Designing a minibinder against a Bacteroides XRE family regulator

The surface our binder covers is a patch of helices, bordered by strands and loops, on an XRE family transcriptional regulator from Bacteroides. The binder has 67 residues in three helices, and the second and third face the target. Every structure and outcome here is computed rather than measured.

Target sequence: MNRIEFSQQLIVQRESAGIGKNELCRLTGFTFNQLQYLEKASNNYNINLVCTYLAAIKSKMVLLKGKKRKVICDFEGFADWMTSTRKLEYTQRALADKAGITYVTIANIESKKHIVRIDTLLKIVDVLGYTIKIENNEHFDPSSNREKRTVYPYNI

Starting binder: GDRDRAKRILEEQKAFFERNFGPGSEQYKFFKERFEALEAKNLFNPDSENYQQLRGWARTIIRRLQQ

Modelled complex:
């Protein structure tokens, strides 16, 4: 999956939640232009912007491999997951070689010195054998008994 | 402990949102609803997904406002 396809999934999720661009900007602090750049995949946006976008539309990013499931809520969570998962199969150099990313980039992400950007995130997740899914938050609605949002079945 | 520290972090974020957006704002209401849900279920801990999501969302917004 590339950045264009990922941004399209964000748009589909936002529209399914019934949340317009103006409301999203208010809940995230994005300017309208920043939101447009993210949704059009015009820049290599970082993971914290993705997680902020998703939280505002009551959704989450989930990494899946067989029975393994990990929800990613911010960069620190991604970096910890990446380090633990990589160590099962790869050195940092082996992951870098397989992902087509420099060794220094891998090391800086895992040491939390540099926030991962979406292009690098997608390569790392793919090499580690995981798929990305965007899911609704199903619980934790403080306003009342939550009404589930009805959407057509959609394979993302 | 870890739970007390986790709660204090969100309390500081709540104060920031109240001060910078106002108590009647959509942004403060969004934070407050999630904060109260955590409180009701005693889920102020670093390992809770709901805690992590609220803390991360708020931290990103705060950092962007401070630049």
């Amino acid at each position: 999956m590339n950045r264009i396809e990922f941004s399209q999934q964000l748009i589909v999720q936002r529209e399914s939640a019934g949340i317009g661009k103006n409301e999203l900007c208010r809940l995230t602090g994005f300017t309208f232009n920043q939101l447009q750049y993210l949704e059009k995949a015009s820049n290599n946006y970082n993971i914290n912007l993705v997680c902020t976008y998703l939280a505002a539309i009551k959704s989450k990013m989930v990494l899946l491999k067989g029975k393994k499931r990990k929800v990613i809520c911010d960069f620190e969570g991604f970096a910890d997951w990446m380090t633990s998962t990589r160590k099962l199969e790869y050195t940092q150099r082996a992951l870098a070689d397989k992902a087509g990313i420099t060794y220094v980039t891998i090391a800086n992400i895992e040491s939390k010195k540099h926030i991962v950007r979406i292009d690098t995130l997608l390569k790392i997740v793919d090499v580690l054998g995981y798929t990305i899914k965007i899911e609704n938050n199903e619980h934790f609605d403080p306003s009342s008994n939550r009404e589930k949002r009805t959407v057509y079945p959609y394979n993302i | 402990g870890d739970r007390d520290r986790a709660k204090r972090i969100l309390e500081e974020q709540k104060a920031f949102f109240e001060r910078n957006f106002g108590p009647g704002s959509e942004q403060y209401k969004f934070f407050k609803e999630r904060f109260e849900a955590l409180e009701a279920k005693n889920l102020f801990n670093p390992d809770s997904e709901n805690y992590q999501q609220l803390r991360g969302w708020a931290r990103t917004i705060i950092r962007r406002l401070q630049q």

All edits are to the binder. Each design is built on and compared with the working design, the best so far, which is initially the starting binder.

1. Q: Binder Phe30, in helix 2, packs on target Leu27 and Ala56, while Asn50, in helix 3, has no steady partner. Is F30L/N50W predicted to weaken or strengthen the association? A: To weaken it greatly. The binder shifts, and Trp50 lies against target Asn137, Glu138, Phe140 and Ile156, but Leu30 only grazes Leu27. The new packing may not compensate for the lost ring.

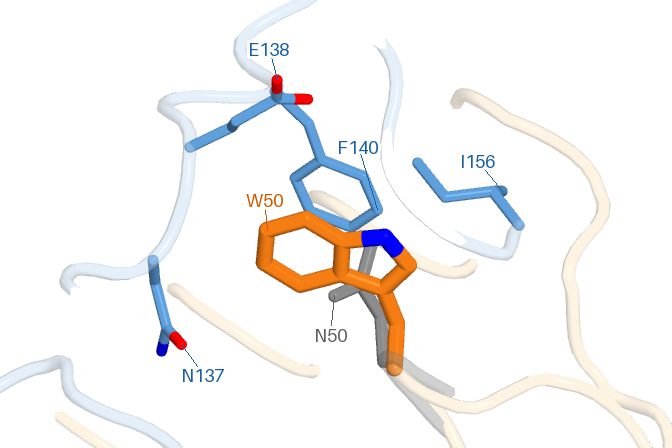
N50W beside target Asn137, Glu138, Phe140 and Ile156, with the old side chain gray, the new one orange and target residues blue. In every panel, a dashed line is a polar contact in that particular model; the text follows the consensus of the predictions, so the two can differ.

2. Q: Binder Ala37 and Leu38, in helix 2, make no lasting target contact; Thr60, in helix 3, packs and hydrogen-bonds with target Thr52. How does predicted affinity change with A37E/L38A/T60G? A: It falls steeply, and the binder cannot be placed reliably. Glycine removes the side chain that met Thr52 and tends to destabilize helices, though the other edits may contribute.

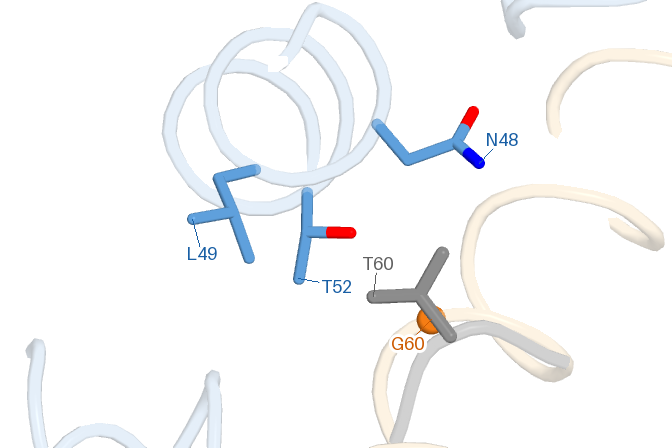
T60G laid onto the earlier pose, near target Asn48, Leu49 and Thr52.

3. Q: Binder Phe30 rests on target Leu27 and Ala56, and Ala37 has no regular partner. Would you expect F30I/A37M to make a better or a worse binder? A: A far worse one, by prediction, with no trustworthy pose. Isoleucine is hydrophobic, but its short, branched shape may not replace a flat ring.

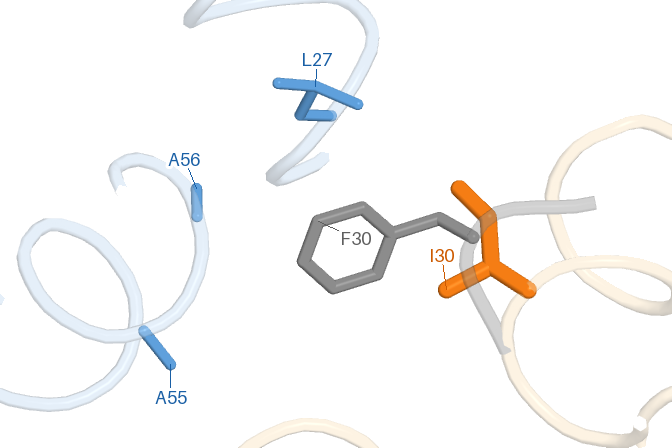
F30I with target Leu27, Ala55 and Ala56.

4. Q: In binder helix 3, Arg59 forms salt bridges with target Asp74 and Glu76, and Arg64 packs on target Phe30 and Leu49 and hydrogen-bonds to Gln34. Ala37 has no steady contact. Does A37I/R59K/R64K weaken predicted binding? A: Yes, severely. In a shifted pose Ile37 reaches target Phe140, but Lys59 keeps only Glu76 and Lys64 only Gln34. Lysine retains the charge without arginine's broad tip, which may explain the lost contacts.

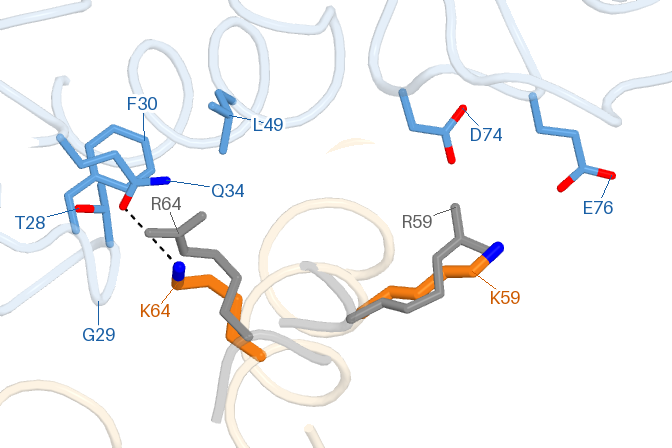
R64K and R59K with target Phe30, Gln34, Leu49, Asp74 and Glu76.

5. Q: In binder helix 2, Gln27 packs on target Arg26 and hydrogen-bonds to its backbone, while Glu33 has no fixed partner. Arg64 meets target Phe30, Gln34 and Leu49. Briefly, what should Q27E/E33R/R64Y do? A: It is expected to diminish binding sharply, and no convincing complex emerges. Glutamate cannot donate a hydrogen bond as glutamine does, and tyrosine may be too rigid at 64.

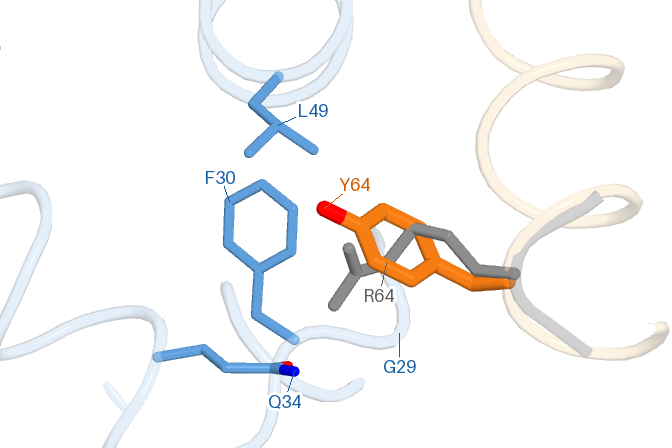
R64Y laid onto the earlier pose, near target Phe30, Gln34 and Leu49.

6. Q: Binder Asn50 lacks a steady partner, Thr60 contacts target Thr52, and Arg64 meets target Phe30, Gln34 and Leu49. Is N50E/T60F/R64K predicted to weaken or strengthen the association? A: To strengthen it greatly, and this becomes the working design. The pose shifts, and Phe60 packs against target Phe30, Asn48, Leu49 and Thr52. Lys64 keeps the Gln34 bond and rests on Gly29, while Glu50 sits near the like-charged Glu138. The ring plausibly covers nonpolar surface that threonine could not reach, though no design tests it alone.

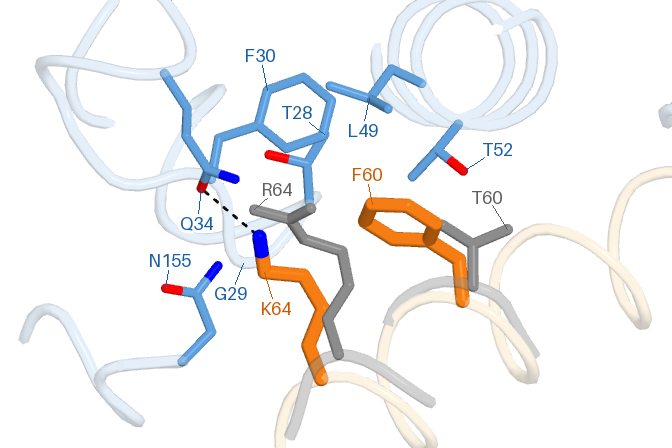
T60F and R64K with target Gly29, Phe30, Gln34, Leu49 and Thr52.

7. Q: Binder Phe21, in helix 1, has no stable target contact, and Glu33 just brushes target Lys58. How does predicted affinity respond to F21H/E33R? A: It falls. His21 gains no partner, and Arg33 only skims target Glu147 in a shifted pose. The contacts do not explain the decline; perhaps Phe21 supports the binder's own fold.

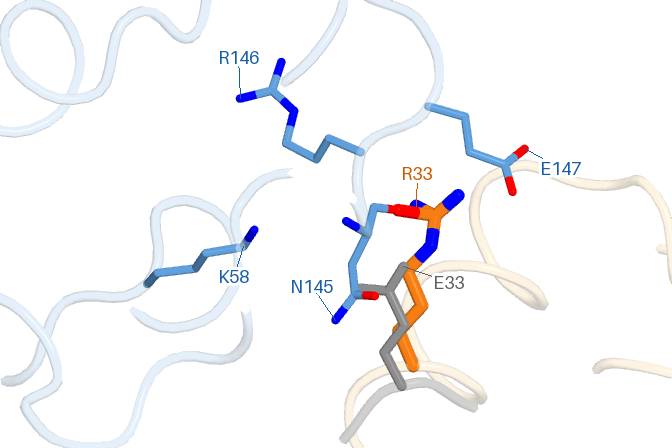
E33R with target Lys58, Asn145, Arg146 and Glu147.

8. Q: Neither binder Glu18, in helix 1, nor Leu65, in helix 3, consistently touches the target. Would you expect E18K/L65I to make a better or a worse binder? A: Neither; predicted binding stays comparable. The new residues also lack steady partners, which probably explains the tolerance, although binder Trp57 loses its packing on target Leu27. These edits are not kept.

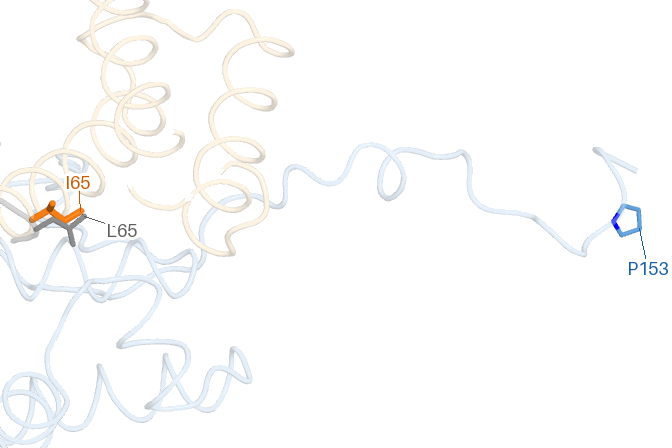
L65I with target Pro153.

9. Q: Binder Glu26, in helix 2, forms a salt bridge with target Arg26, packs on Leu27 and lies near Glu23. Binder Glu50 neighbors target Glu138. Binder Gln53, in helix 3, packs on target Ala55 and Cys73 and hydrogen-bonds to Asn137 and the Ser59 backbone. Does E26R/E50K/Q53A weaken predicted binding? A: Yes, drastically, leaving no dependable pose. Arginine at 26 would face another arginine, and alanine gives up most of the reach of Gln53; either could be responsible.

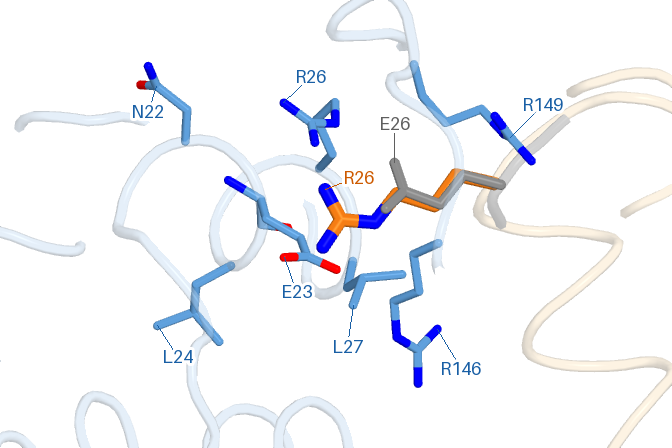
E26R laid onto the earlier pose, near target Glu23, Arg26 and Leu27.

10. Q: Binder Glu26 pairs with target Arg26, binder Phe30 covers target Leu27 and Ala56, and Lys64 meets target Gly29 and Gln34. In short, what should E26W/F30I/K64Y do? A: It is expected to diminish binding greatly, and the placement becomes uncertain. A salt bridge, a ring and a flexible hydrogen-bond donor go together, so we cannot apportion the damage.

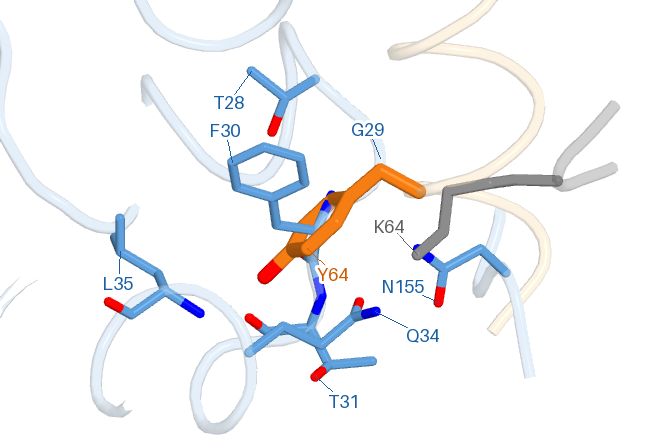
K64Y laid onto the earlier pose, near target Gly29, Phe30 and Gln34.

11. Q: Binder Ser25, in a loop, has no steady partner, and Phe30 packs on target Leu27 and Ala56. Glu49, in binder helix 3, pairs with target Lys60 and rests on Val71. Is S25P/F30N/E49K predicted to weaken or strengthen the association? A: To weaken it greatly, with no reliable arrangement found. Asparagine probably suits the nonpolar patch poorly, and Lys49 would bring a positive charge up to Lys60.

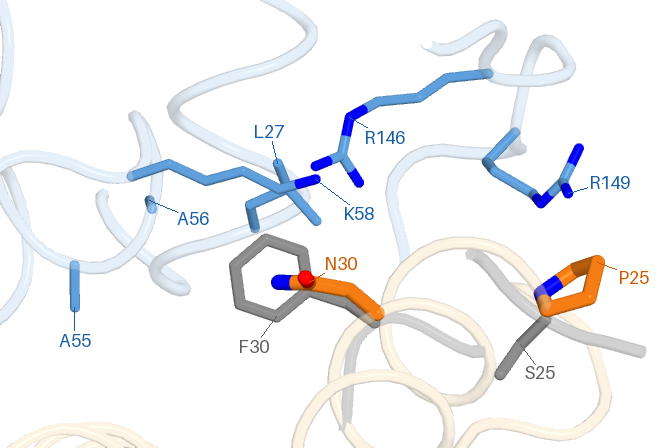
F30N and S25P laid onto the earlier pose, near target Leu27, Ala55, Ala56 and Lys58.

12. Q: Binder Lys29, in helix 2, makes no lasting contact, Phe30 lies on target Leu27 and Ala56, and Ile61, in helix 3, packs on target Thr28. What happens to predicted affinity with K29R/F30Y/I61Y? A: It plunges, and the docking is doubtful. Tyrosine preserves the ring at 30, but its hydroxyl may not fit, or the bulkier Tyr61 may crowd Thr28.

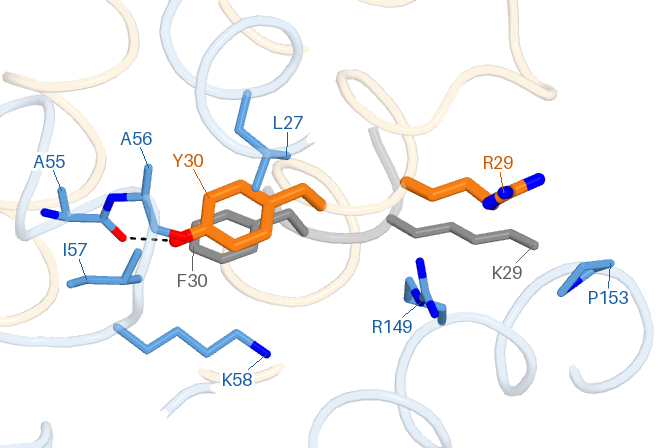
F30Y and K29R with target Leu27, Ala55, Ala56 and Lys58.

13. Q: Binder Glu33 grazes target Lys58, Glu50 neighbors target Glu138, and Gln52, in helix 3, packs on target Cys73. Would you expect E33R/E50D/Q52M to make a better or a worse binder? A: Neither; predicted binding is much the same, so the working design stays. Met52 keeps the Cys73 contact, Asp50 has no steady partner, and Arg33 approaches the like-charged Lys58. Binder Glu49 gains a salt bridge with target Arg69. These small changes may cancel, and the tolerance of E33R here hints that F21H was the costlier edit in design 7.

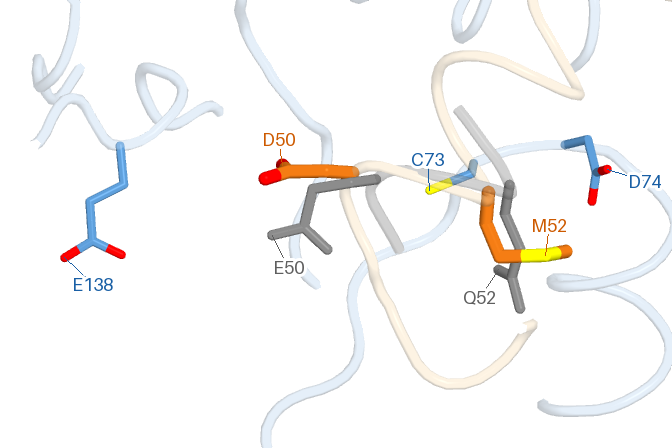
Q52M and E50D with target Cys73, Asp74 and Glu138.

14. Q: Binder Gln53 packs on target Ala55 and Cys73 and hydrogen-bonds to Ser59 and Asn137. One turn along, Trp57 packs on target Leu27, Thr52 and Ala55 and hydrogen-bonds to the Leu27 backbone. Does Q53V/W57Y weaken predicted binding? A: No, it strengthens it, giving a new working design. Val53 gives up the hydrogen bonds and packs on Ala55, Lys60 and Cys73, while Tyr57 preserves the tryptophan's contacts. Binder Glu49 gains a salt bridge with target Arg69, and Arg63 replaces Arg59 as the partner of target Glu76. The smaller pair may let helix 3 seat better, although binder Glu26 and Gln52 lose some packing.

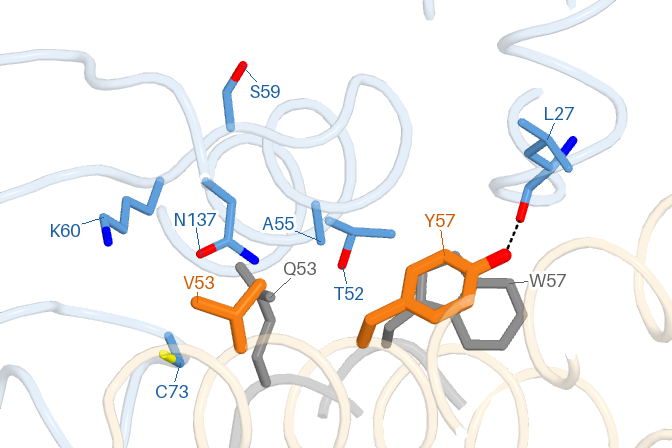
Q53V and W57Y with target Leu27, Thr52, Ala55, Ser59, Lys60, Cys73 and Asn137.

15. Q: Binder Glu26 pairs with target Arg26 and lies near Glu23, while binder Gln27 hydrogen-bonds to the Arg26 backbone. What should E26G/Q27E do? A: It is expected to diminish binding sharply, and no credible pose remains. Both links to Arg26 are probably lost, and an acid one position along does not appear to substitute.

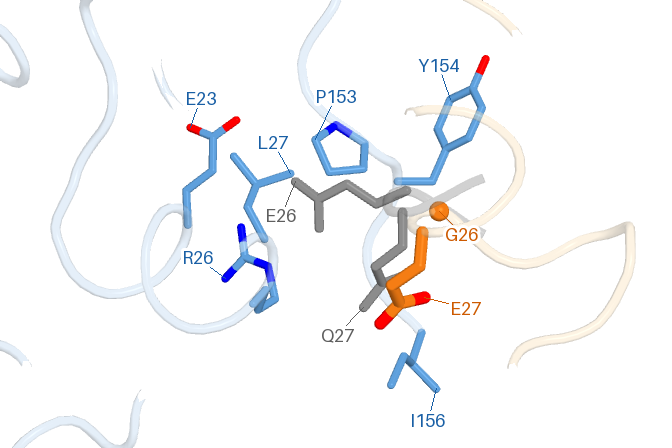
E26G and Q27E laid onto the earlier pose, near target Glu23, Arg26 and Leu27.

16. Q: Binder Glu33 now has no steady partner, Glu50 packs and hydrogen-bonds with target His139, and Val53 rests on target Ala55, Lys60 and Cys73. Is E33D/E50L/V53A predicted to weaken or strengthen the association? A: To weaken it greatly, leaving the binder's position unresolved. Leucine's side chain cannot hydrogen-bond to His139, and alanine may leave a gap at 53, as it may have in design 9.

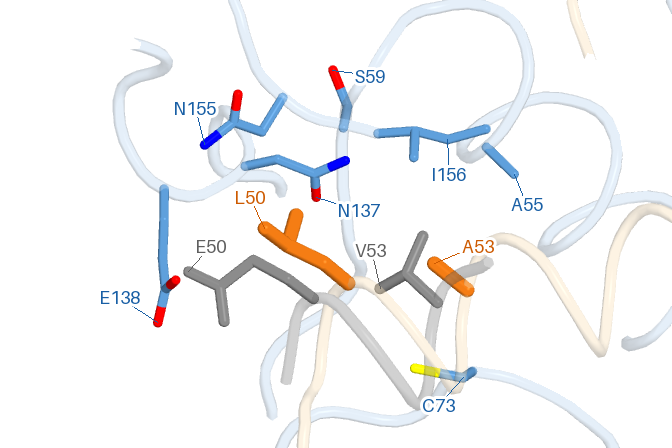
V53A and E50L laid onto the earlier pose, near target Ala55, Cys73, Asn137 and Glu138.

The best overall is design 14, carrying N50E/Q53V/W57Y/T60F/R64K. It has a confidently modelled interface and is predicted to bind far better than the starting binder.

Final binder: GDRDRAKRILEEQKAFFERNFGPGSEQYKFFKERFEALEAKNLFNPDSEEYQVLRGYARFIIRKLQQ

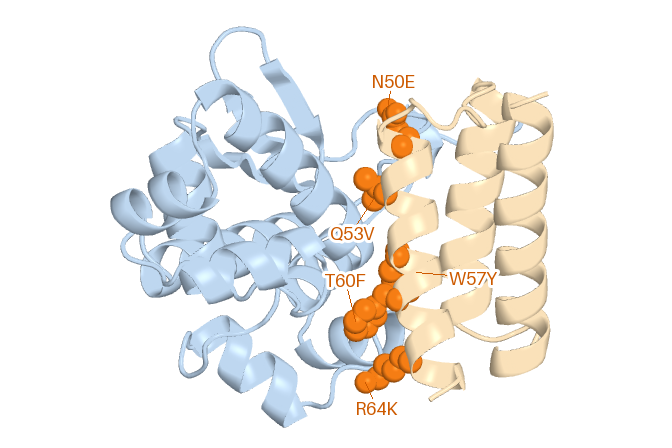
The final complex, with the target pale blue, the binder pale orange and side chains that differ from the start as orange spheres.

What does this target want? Since every design changes several residues, each preference is an inference. The predictions favor a largely nonpolar center on binder helix 3: valine at 53 against target Ala55 and Cys73, tyrosine at 57 packing and hydrogen-bonding with Leu27, phenylalanine at 60 against target Phe30 and Leu49, and isoleucine at 61 on Thr28. On helix 2 they favor phenylalanine at 30, over target Leu27 and Ala56; every design replacing it fares far worse.

Around that center, they favor matched polar partners: binder Glu26 and Gln27 for target Arg26, Glu49 for target Lys60 and Arg69, Glu50 for target His139, and Arg59 and Arg63 for target Asp74 and Glu76. Binder positions 18, 33, 52 and 65 appear more forgiving. The predictions argue against removing the acid at 26, reversing the charge at 49, and placing glutamate at 27, alanine at 53, glycine at 60 or tyrosine at 61 or 64.